Scientist: What surface of the target does the binder cover?

Colleague: In the model it comes to cover a stretch of beta strands, the adjoining loops and one face of a helix. The target is a NIF system FeS cluster assembly NifU N-terminal domain-containing protein from Clostridiaceae, possibly just one domain of it. Every structure and binding effect here is computed, not measured.

Scientist: The target sequence is: MATVPEKLAAYAKMENIMPPDAQCTGCVQGDDRLVILGFKTERKLITEIGYLSSDAKLPILHACMNALCELMKGKAVVTAGLPQRNAIAKLLSDNGTLSEADQSFAIMAELALNYAVCDYASRCKE

The starting binder, a nanobody, is: DVQLVESGGGLVQAGGSLRVSCAASGRISSNYAMGWFRQAPGKEREFVAAIFLINDIPYYADSVKGRFTISRDSAKNTVYLQMNSLKPEDTAVYYCAAFRSGLLFSKNPGGRSAYWGQGTQVTVSS

Predicted starting complex, target first:
Amino acid sequence: MATVPEKLAAYAKMENIMPPDAQCTGCVQGDDRLVILGFKTERKLITEIGYLSSDAKLPILHACMNALCELMKGKAVVTAGLPQRNAIAKLLSDNGTLSEADQSFAIMAELALNYAVCDYASRCKE
Amino acid sequence: DVQLVESGGGLVQAGGSLRVSCAASGRISSNYAMGWFRQAPGKEREFVAAIFLINDIPYYADSVKGRFTISRDSAKNTVYLQMNSLKPEDTAVYYCAAFRSGLLFSKNPGGRSAYWGQGTQVTVSS
Repeated sequence: MATVPEKLAAYAKMENIMPPDAQCTGCVQGDDRLVILGFKTERKLITEIGYLSSDAKLPILHACMNALCELMKGKAVVTAGLPQRNAIAKLLSDNGTLSEADQSFAIMAELALNYAVCDYASRCKE
Repeated sequence: DVQLVESGGGLVQAGGSLRVSCAASGRISSNYAMGWFRQAPGKEREFVAAIFLINDIPYYADSVKGRFTISRDSAKNTVYLQMNSLKPEDTAVYYCAAFRSGLLFSKNPGGRSAYWGQGTQVTVSS
């Protein structure tokens, strides 16, 4: 059974890089950092998802972003629009909660996804 | 439809400077961020720098902080990246991009979620 530090490290090391041809993107800033999340869809399902960050090393940021990407692969875009911060916290902790400081990065990840989903929704109404 | 065209790439010796430019074919809304990404051979595309058009606040990757400066000339629809103290590891194709920031709500957002240029080669010799 992986400990909480081991779970966080495993997610932080994942390489969910934003596809260069992402169709939908969401950009979020906070604490002197920039995060861009992007995804591609087919038939309203997320087929590729990834992110880029101005901060290359902060483990909790990368763990939250990668956990979110793993949760969303293969999911319907409508599911991606639902709150995800608690699902991220559950993956990265034993009790389903993160410290207030760490939870702010789960919220940042969720917000980036929400913006990308809003971008998707604007394209579909054409 | 807006097109982004990079220029100013080239060959430069380590320790030297180079300025790359990204001209947009038309006006880009203030609800976009514009910036630079780079891709070295055999590596993933990585974030370099971005500037939010609403407030001109810049963000930099850790690897370039203090060496690179992003700026823009809104009258010319152009974003600049001044690259100083160049190192061989800065060798890459540099891509200009514009991303809808998602920080501002818009009923009729218009335009694409992202725009990418074709890239300009920067080569730093040791």

Numbering is sequential along each chain, with no antibody scheme. Each round compares one binder edit with the incumbent, the best design so far.

The opening edit is F99G in CDR3. The starting design has no reliable pose, so Phe99 has no known partners. How would you characterise the predicted outcome?

Colleague: Binding is predicted to be impaired. The variant has no reliable pose either, so contacts cannot explain the loss. Phe99 stays.

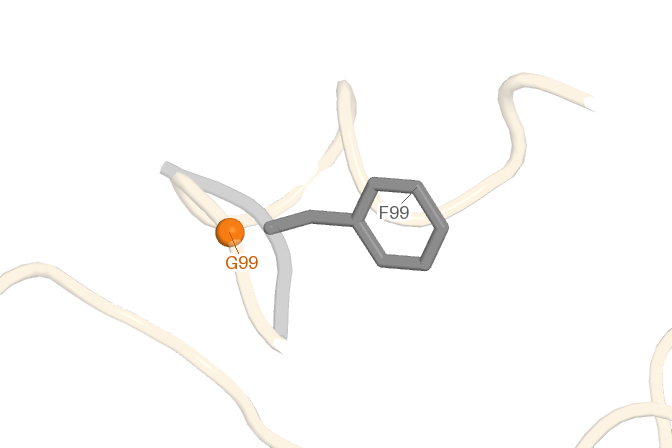
F99G, with the old binder laid onto the new pose and no target residue near enough to draw; close-ups show the old side chain gray, the new one orange and target residues blue. Here and below, any dashes link polar atoms that lie close in one sampled model; only those that persist from model to model count as bonds in the text.

Scientist: Y59F removes a hydroxyl from Tyr59 in CDR2, whose contacts are also unknown. What consequence does that have?

Colleague: Essentially none for predicted binding. The placement remains uncertain, which says little about the hydroxyl's role. The incumbent stands.

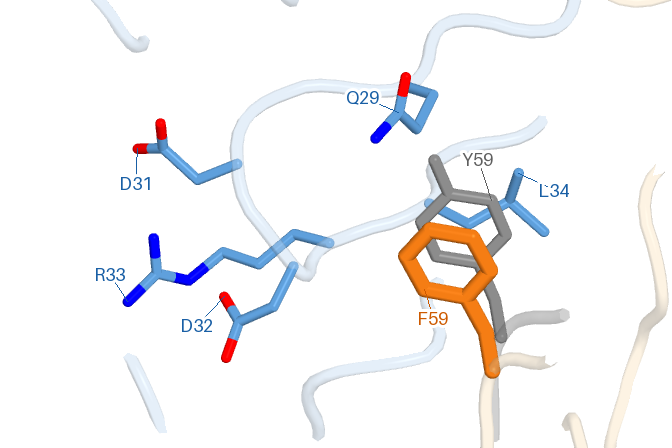
Y59F, with target Gln29, Asp31, Asp32, Arg33 and Leu34.

Scientist: S101Q lengthens Ser101 in CDR3, again with no dependable contacts beforehand. Does the variant show enhanced affinity?

Colleague: Yes, predicted affinity is enhanced, and S101Q is carried forward. A credible pose emerges, with Gln101 brushing target Cys27 and Gln29. The longer polar side chain may help locate the loop on that strand, though such light contact is an incomplete explanation.

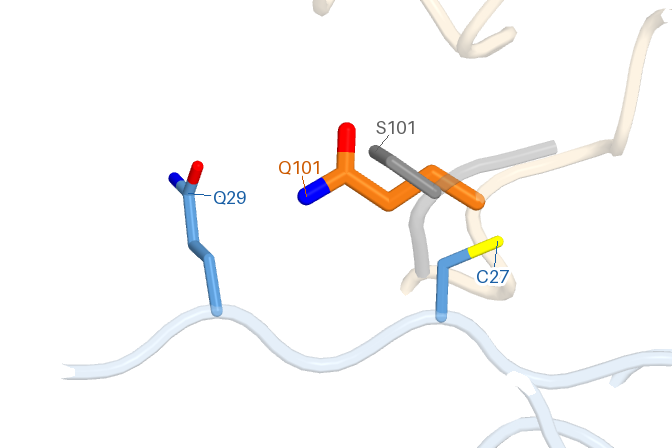
S101Q, with target Cys27 and Gln29.

Scientist: Ser113 in CDR3 hydrogen-bonds to the backbone of target Gln23, and through its own backbone to Thr25. Would you expect S113Q to loosen the hold?

Colleague: Yes, the modelled hold loosens, and the pose becomes uncertain. Glutamine can also hydrogen-bond, but is probably too long for a residue sitting so close to the target. Ser113 stays.

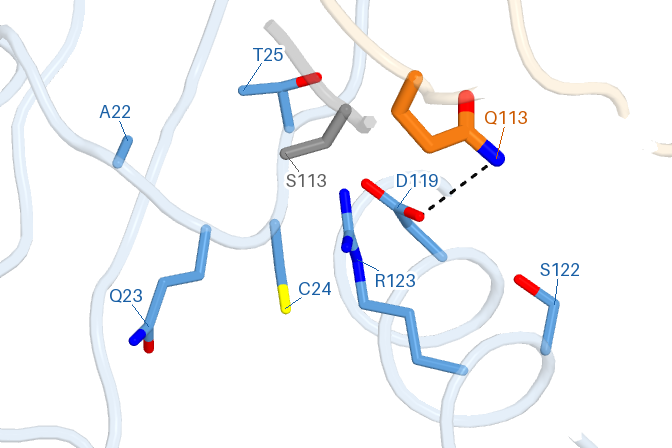
S113Q, with target residues including Gln23, Thr25, Asp119 and Arg123.

Scientist: Ala33 in CDR1 has no consistent contact with the target. Characterise the outcome of A33N.

Colleague: Predicted binding improves, and A33N joins the incumbent. Asn33 grazes target Cys27, Gln29 and Leu34. Binder Tyr59 gains a hydrogen bond to the backbone of Gly30 but leaves Leu34. Binder Pro109 loses contact with target Ser122, and binder Trp116 loses its bond to the backbone of Pro20. The benefit may come from this resettling as much as from the amide itself.

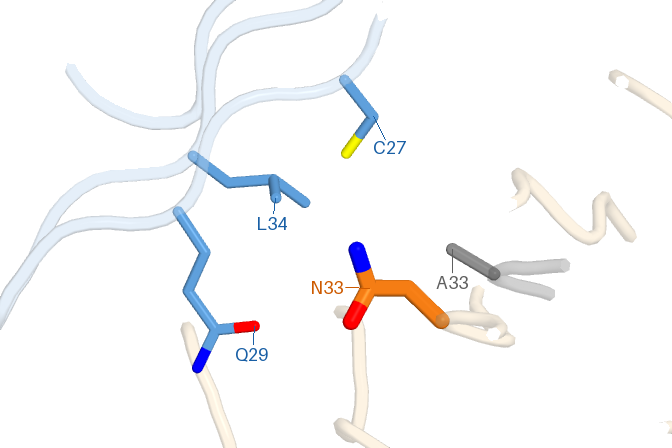
A33N, with target Cys27, Gln29 and Leu34.

Scientist: Binder Ser113 now hydrogen-bonds to target Thr25, Asp119 and Arg123. What does S113P do to binding?

Colleague: It is predicted to become much weaker, with no trustworthy pose. Proline lacks both a hydroxyl and a backbone NH, and it constrains the loop, so it probably cannot sustain those bonds. The edit is dropped.

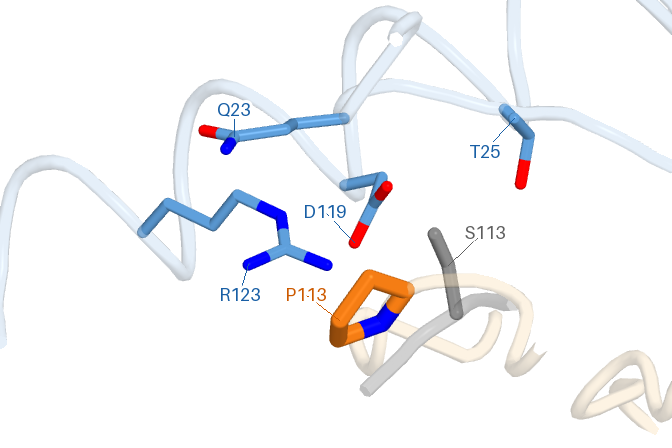
S113P, with the variant laid onto the earlier design's pose beside target Gln23, Thr25, Asp119 and Arg123.

Scientist: Next door, binder Arg112 only skims target Arg123. Does R112K enhance affinity?

Colleague: No, computed affinity is comparable. Lys112 keeps the positive charge and makes no lasting contact, suggesting that little depends on arginine's particular shape here. The incumbent keeps Arg112.

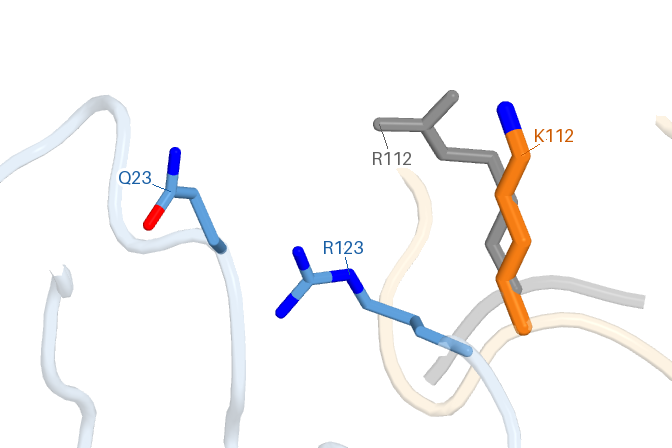
R112K, with target Gln23 and Arg123.

Scientist: S113K puts a positive charge in place of the binder serine that bonds to Thr25, Asp119 and Arg123. Would that loosen the hold?

Colleague: Yes, greatly in the prediction, and no reliable pose survives. Lysine might seem a partner for Asp119, but Arg123 is close too. Taken with glutamine and proline, this suggests that the site needs serine's small size and short-range hydrogen bonding. Ser113 stays.

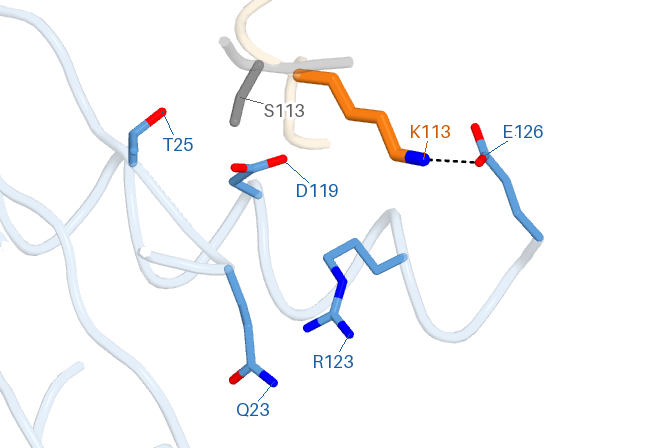
S113K, with target Gln23, Thr25, Asp119, Arg123 and Glu126.

Scientist: Binder Phe99 now rests against target Met18, Cys27 and Ile36. How would you characterise F99L?

Colleague: Predicted binding is severely impaired, so Phe99 remains. Leu99 reaches only Ile36. Binder Gln101 and Ser113 gain bonds to the target backbone at Cys27 and Gln23 respectively, while Tyr59 loses its bond to Gly30. Leucine is hydrophobic, but apparently cannot span the patch that the broad ring covers.

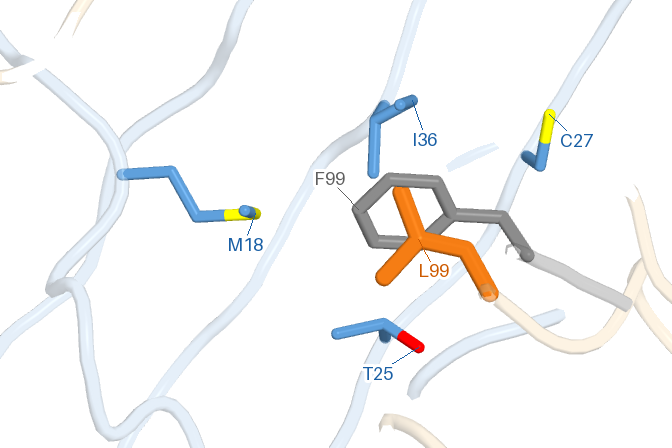
F99L, with target Met18, Thr25, Cys27 and Ile36.

Scientist: Binder Tyr59 lies against target Gln29, Asp32 and Arg33, hydrogen-bonding to Gln29 and the backbone of Gly30. What follows from Y59K?

Colleague: Binding is predicted to strengthen, and Y59K is carried forward. Lys59 lies along Asp31 and Asp32 and bonds to the backbone of Asp31. A positive side chain plausibly suits this acidic loop, although no salt bridge appears. Elsewhere, binder Asn33 gains a hydrogen bond to Gln29, Ala114 meets Thr25, and Trp116 meets Met18. Binder Asp62 also no longer sits close to the like charge of target Asp55.

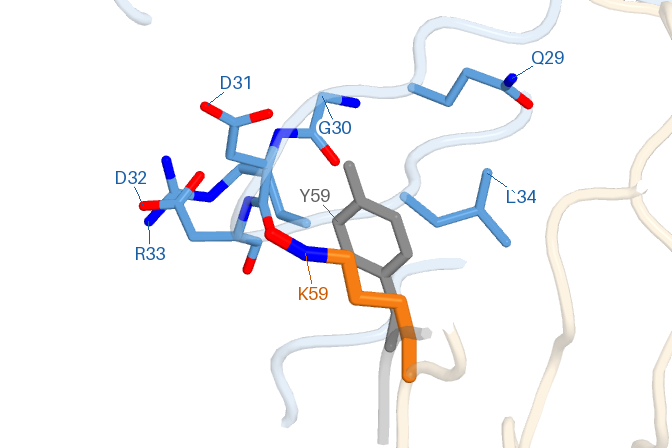
Y59K, with the target stretch from Gln29 to Leu34.

Scientist: F99E swaps the binder ring covering Met18, Cys27 and Ile36 for a carboxylate. Is affinity enhanced?

Colleague: No, predicted affinity is sharply diminished, and the binder has no settled placement. Burying a charge against nonpolar residues is probably costly. Glycine, leucine and glutamate all lack the large hydrophobic face of Phe99, which is retained.

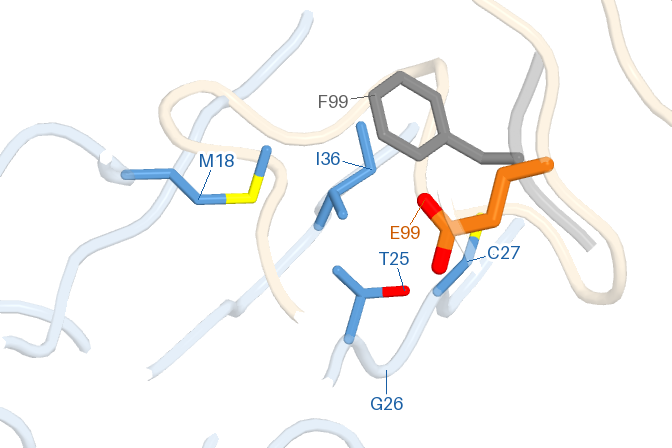
F99E, with the variant laid onto the earlier design's pose beside target residues including Met18, Cys27 and Ile36.

Scientist: Gly102 in CDR3 makes a backbone-to-backbone hydrogen bond with target Cys27. Would you expect G102S to loosen the hold?

Colleague: Yes, the computed hold is far looser, so Gly102 stays. Ser102 contacts target Tyr115, and the backbone bond is gone. Binder Phe52 picks up Leu34, but Asn33 loses Gln29 and Leu34, and Leu104 loses Leu111. Even a small side chain seems to keep the loop from lying close against the strand.

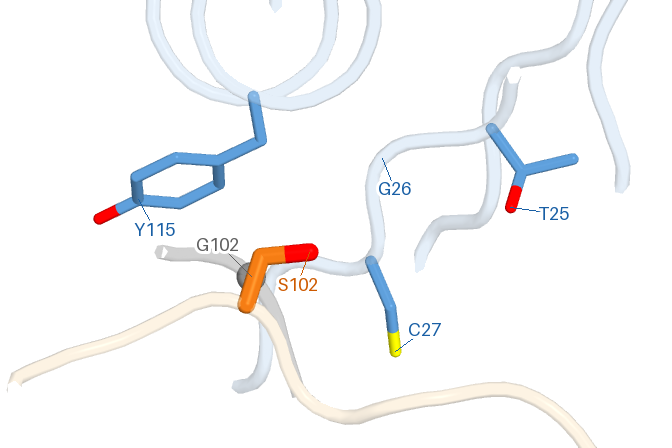
G102S, with target Thr25, Gly26, Cys27 and Tyr115.

Scientist: Asn108 in CDR3 makes no persistent target contact. Characterise the outcome of N108D.

Colleague: Predicted binding is badly impaired, and the edit is discarded. Asp108 has no steady partner either. Binder Gln101 gains contact with Cys27, but Asn33 leaves Leu34, and Leu104 leaves target Leu111 and Asn114. The new charge may disturb the loop's shape, though direct contacts offer no explanation.

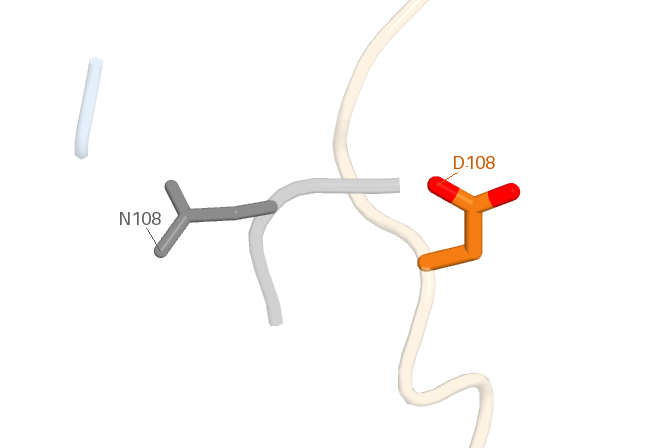
N108D, with the old binder laid onto the new pose and no target residue near enough to draw.

Scientist: Leu103 in CDR3 lightly touches target Tyr115 and Cys118. What consequence does L103M have?

Colleague: Predicted binding is about unchanged. Met103 makes the same glancing contacts, and binder Gln101 gains a bond to the backbone of Cys27. Either hydrophobic side chain seems adequate here, and the incumbent keeps leucine.

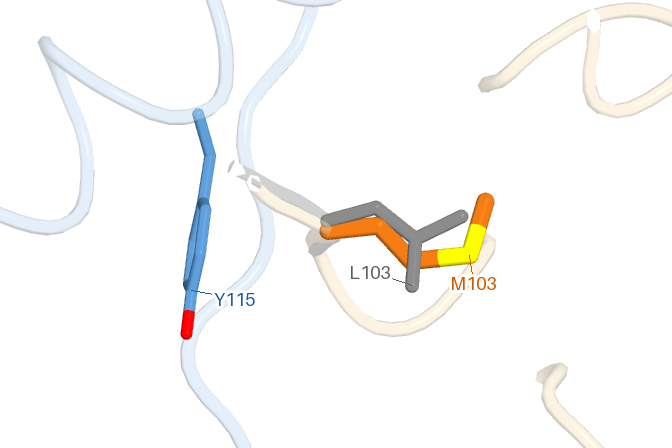
L103M, with target Tyr115.

Scientist: Arg100 in CDR3 forms a salt bridge with target Asp119. Does R100L enhance affinity?

Colleague: No, modelled affinity is greatly diminished, so Arg100 stays. Leu100 merely grazes Cys27. Binder Asn33 loses its bond to Gln29 and Leu104 loses target Asn114, although binder Glu44 is no longer near the like charge of Glu15. The salt bridge probably anchors CDR3 to the helix, which leucine cannot do.

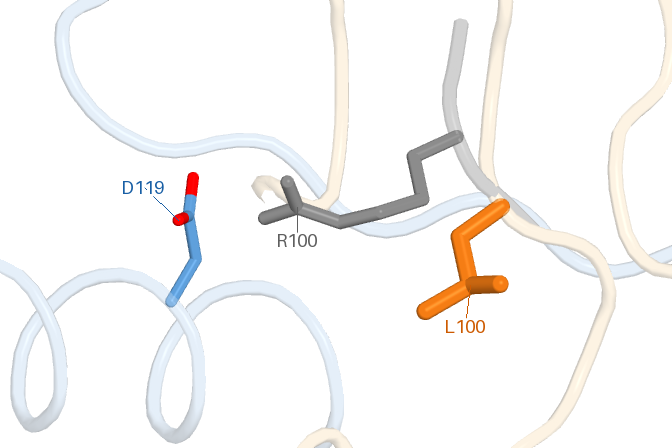
R100L, with target Asp119.

Scientist: Leu104 in CDR3 nestles against Leu111, Asn114 and Tyr115 on the target helix. Would L104F loosen the hold?

Colleague: Yes, it is predicted to loosen, and Leu104 remains. Phe104 finds no stable contact. Binder Lys59 picks up target Ser54, while Asn33 loses Leu34. The rigid ring is probably a poor fit where branched leucine sits.

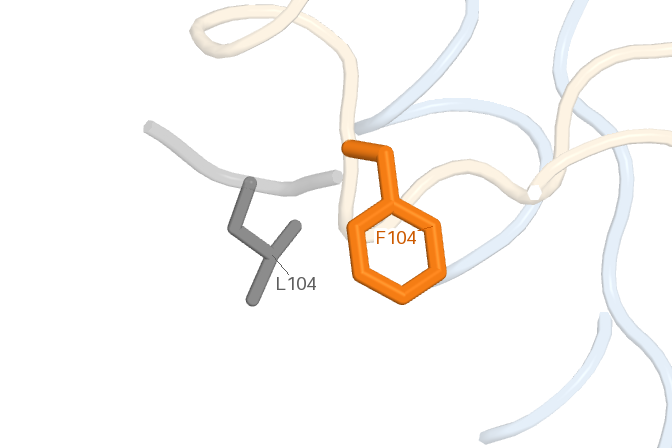
L104F, with the old binder laid onto the new pose and no target residue near enough to draw.

Scientist: L104S puts a small polar residue in place of that leucine against Leu111, Asn114 and Tyr115. How would you characterise it?

Colleague: Predicted binding is heavily impaired, and the incumbent stands. Ser104 only brushes target Cys118 and Asp119. Binder Phe52 gains Leu34 and Leu103 settles against Tyr115, but Asn33 loses its Gln29 bond and Ala114 leaves Thr25. Together with phenylalanine, this suggests that the site needs both hydrophobicity and the appropriate shape.

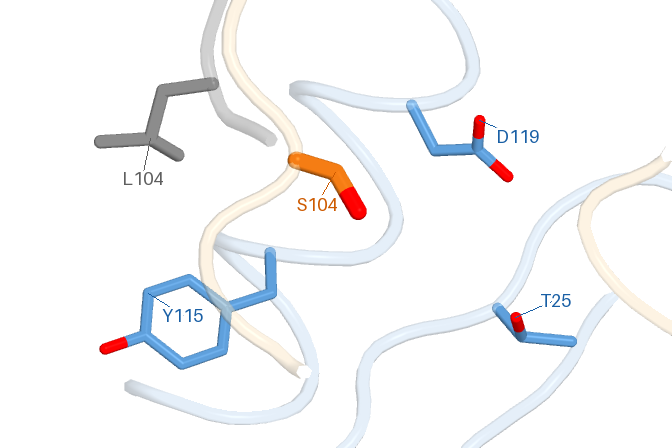
L104S, with the old binder laid onto the new pose beside target Thr25, Tyr115 and Asp119.

Scientist: Which design comes out best overall?

Colleague: The one carrying S101Q, A33N and Y59K. It is predicted to bind far better than the start, with a confidently modelled interface. Its sequence is: DVQLVESGGGLVQAGGSLRVSCAASGRISSNYNMGWFRQAPGKEREFVAAIFLINDIPKYADSVKGRFTISRDSAKNTVYLQMNSLKPEDTAVYYCAAFRQGLLFSKNPGGRSAYWGQGTQVTVSS

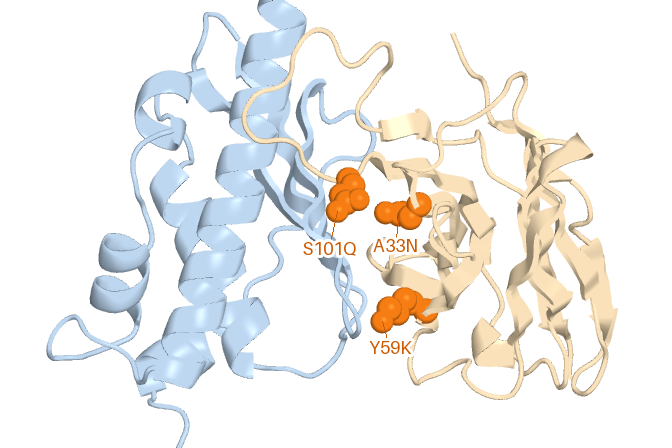
The whole final complex, with the target pale blue, the binder pale orange and side chains that differ from the start as orange spheres.

Scientist: So what does this target want from a binder?

Colleague: The predictions favor a closely fitted CDR3. They call for a broad aromatic at 99 over target Met18, Cys27 and Ile36, and arginine at 100 for Asp119. Glycine at 102 pairs with the backbone of Cys27, leucine at 104 fits the helix, and serine at 113 bonds to Thr25 and Asp119. Around target Gln29 they favor amides at binder positions 33 and 101, with lysine at 59 beside the acidic loop.

The binder's framework also contributes contacts, untested by edits: Phe37 on target Leu52, Phe47 on Ser53 and Ser54, and Trp116 on Met18 and Leu52. Binder Glu44 touches Ile17 but remains near the like charge of Glu15.

Conservative swaps at 103 and 112 appear tolerated. The predictions argue against shrinking or charging 99, removing the charge at 100, adding a side chain at 102, putting a ring or small polar residue at 104, or placing a long residue or proline at 113. They also disfavor aspartate at 108, even though that position makes no steady contact with the target.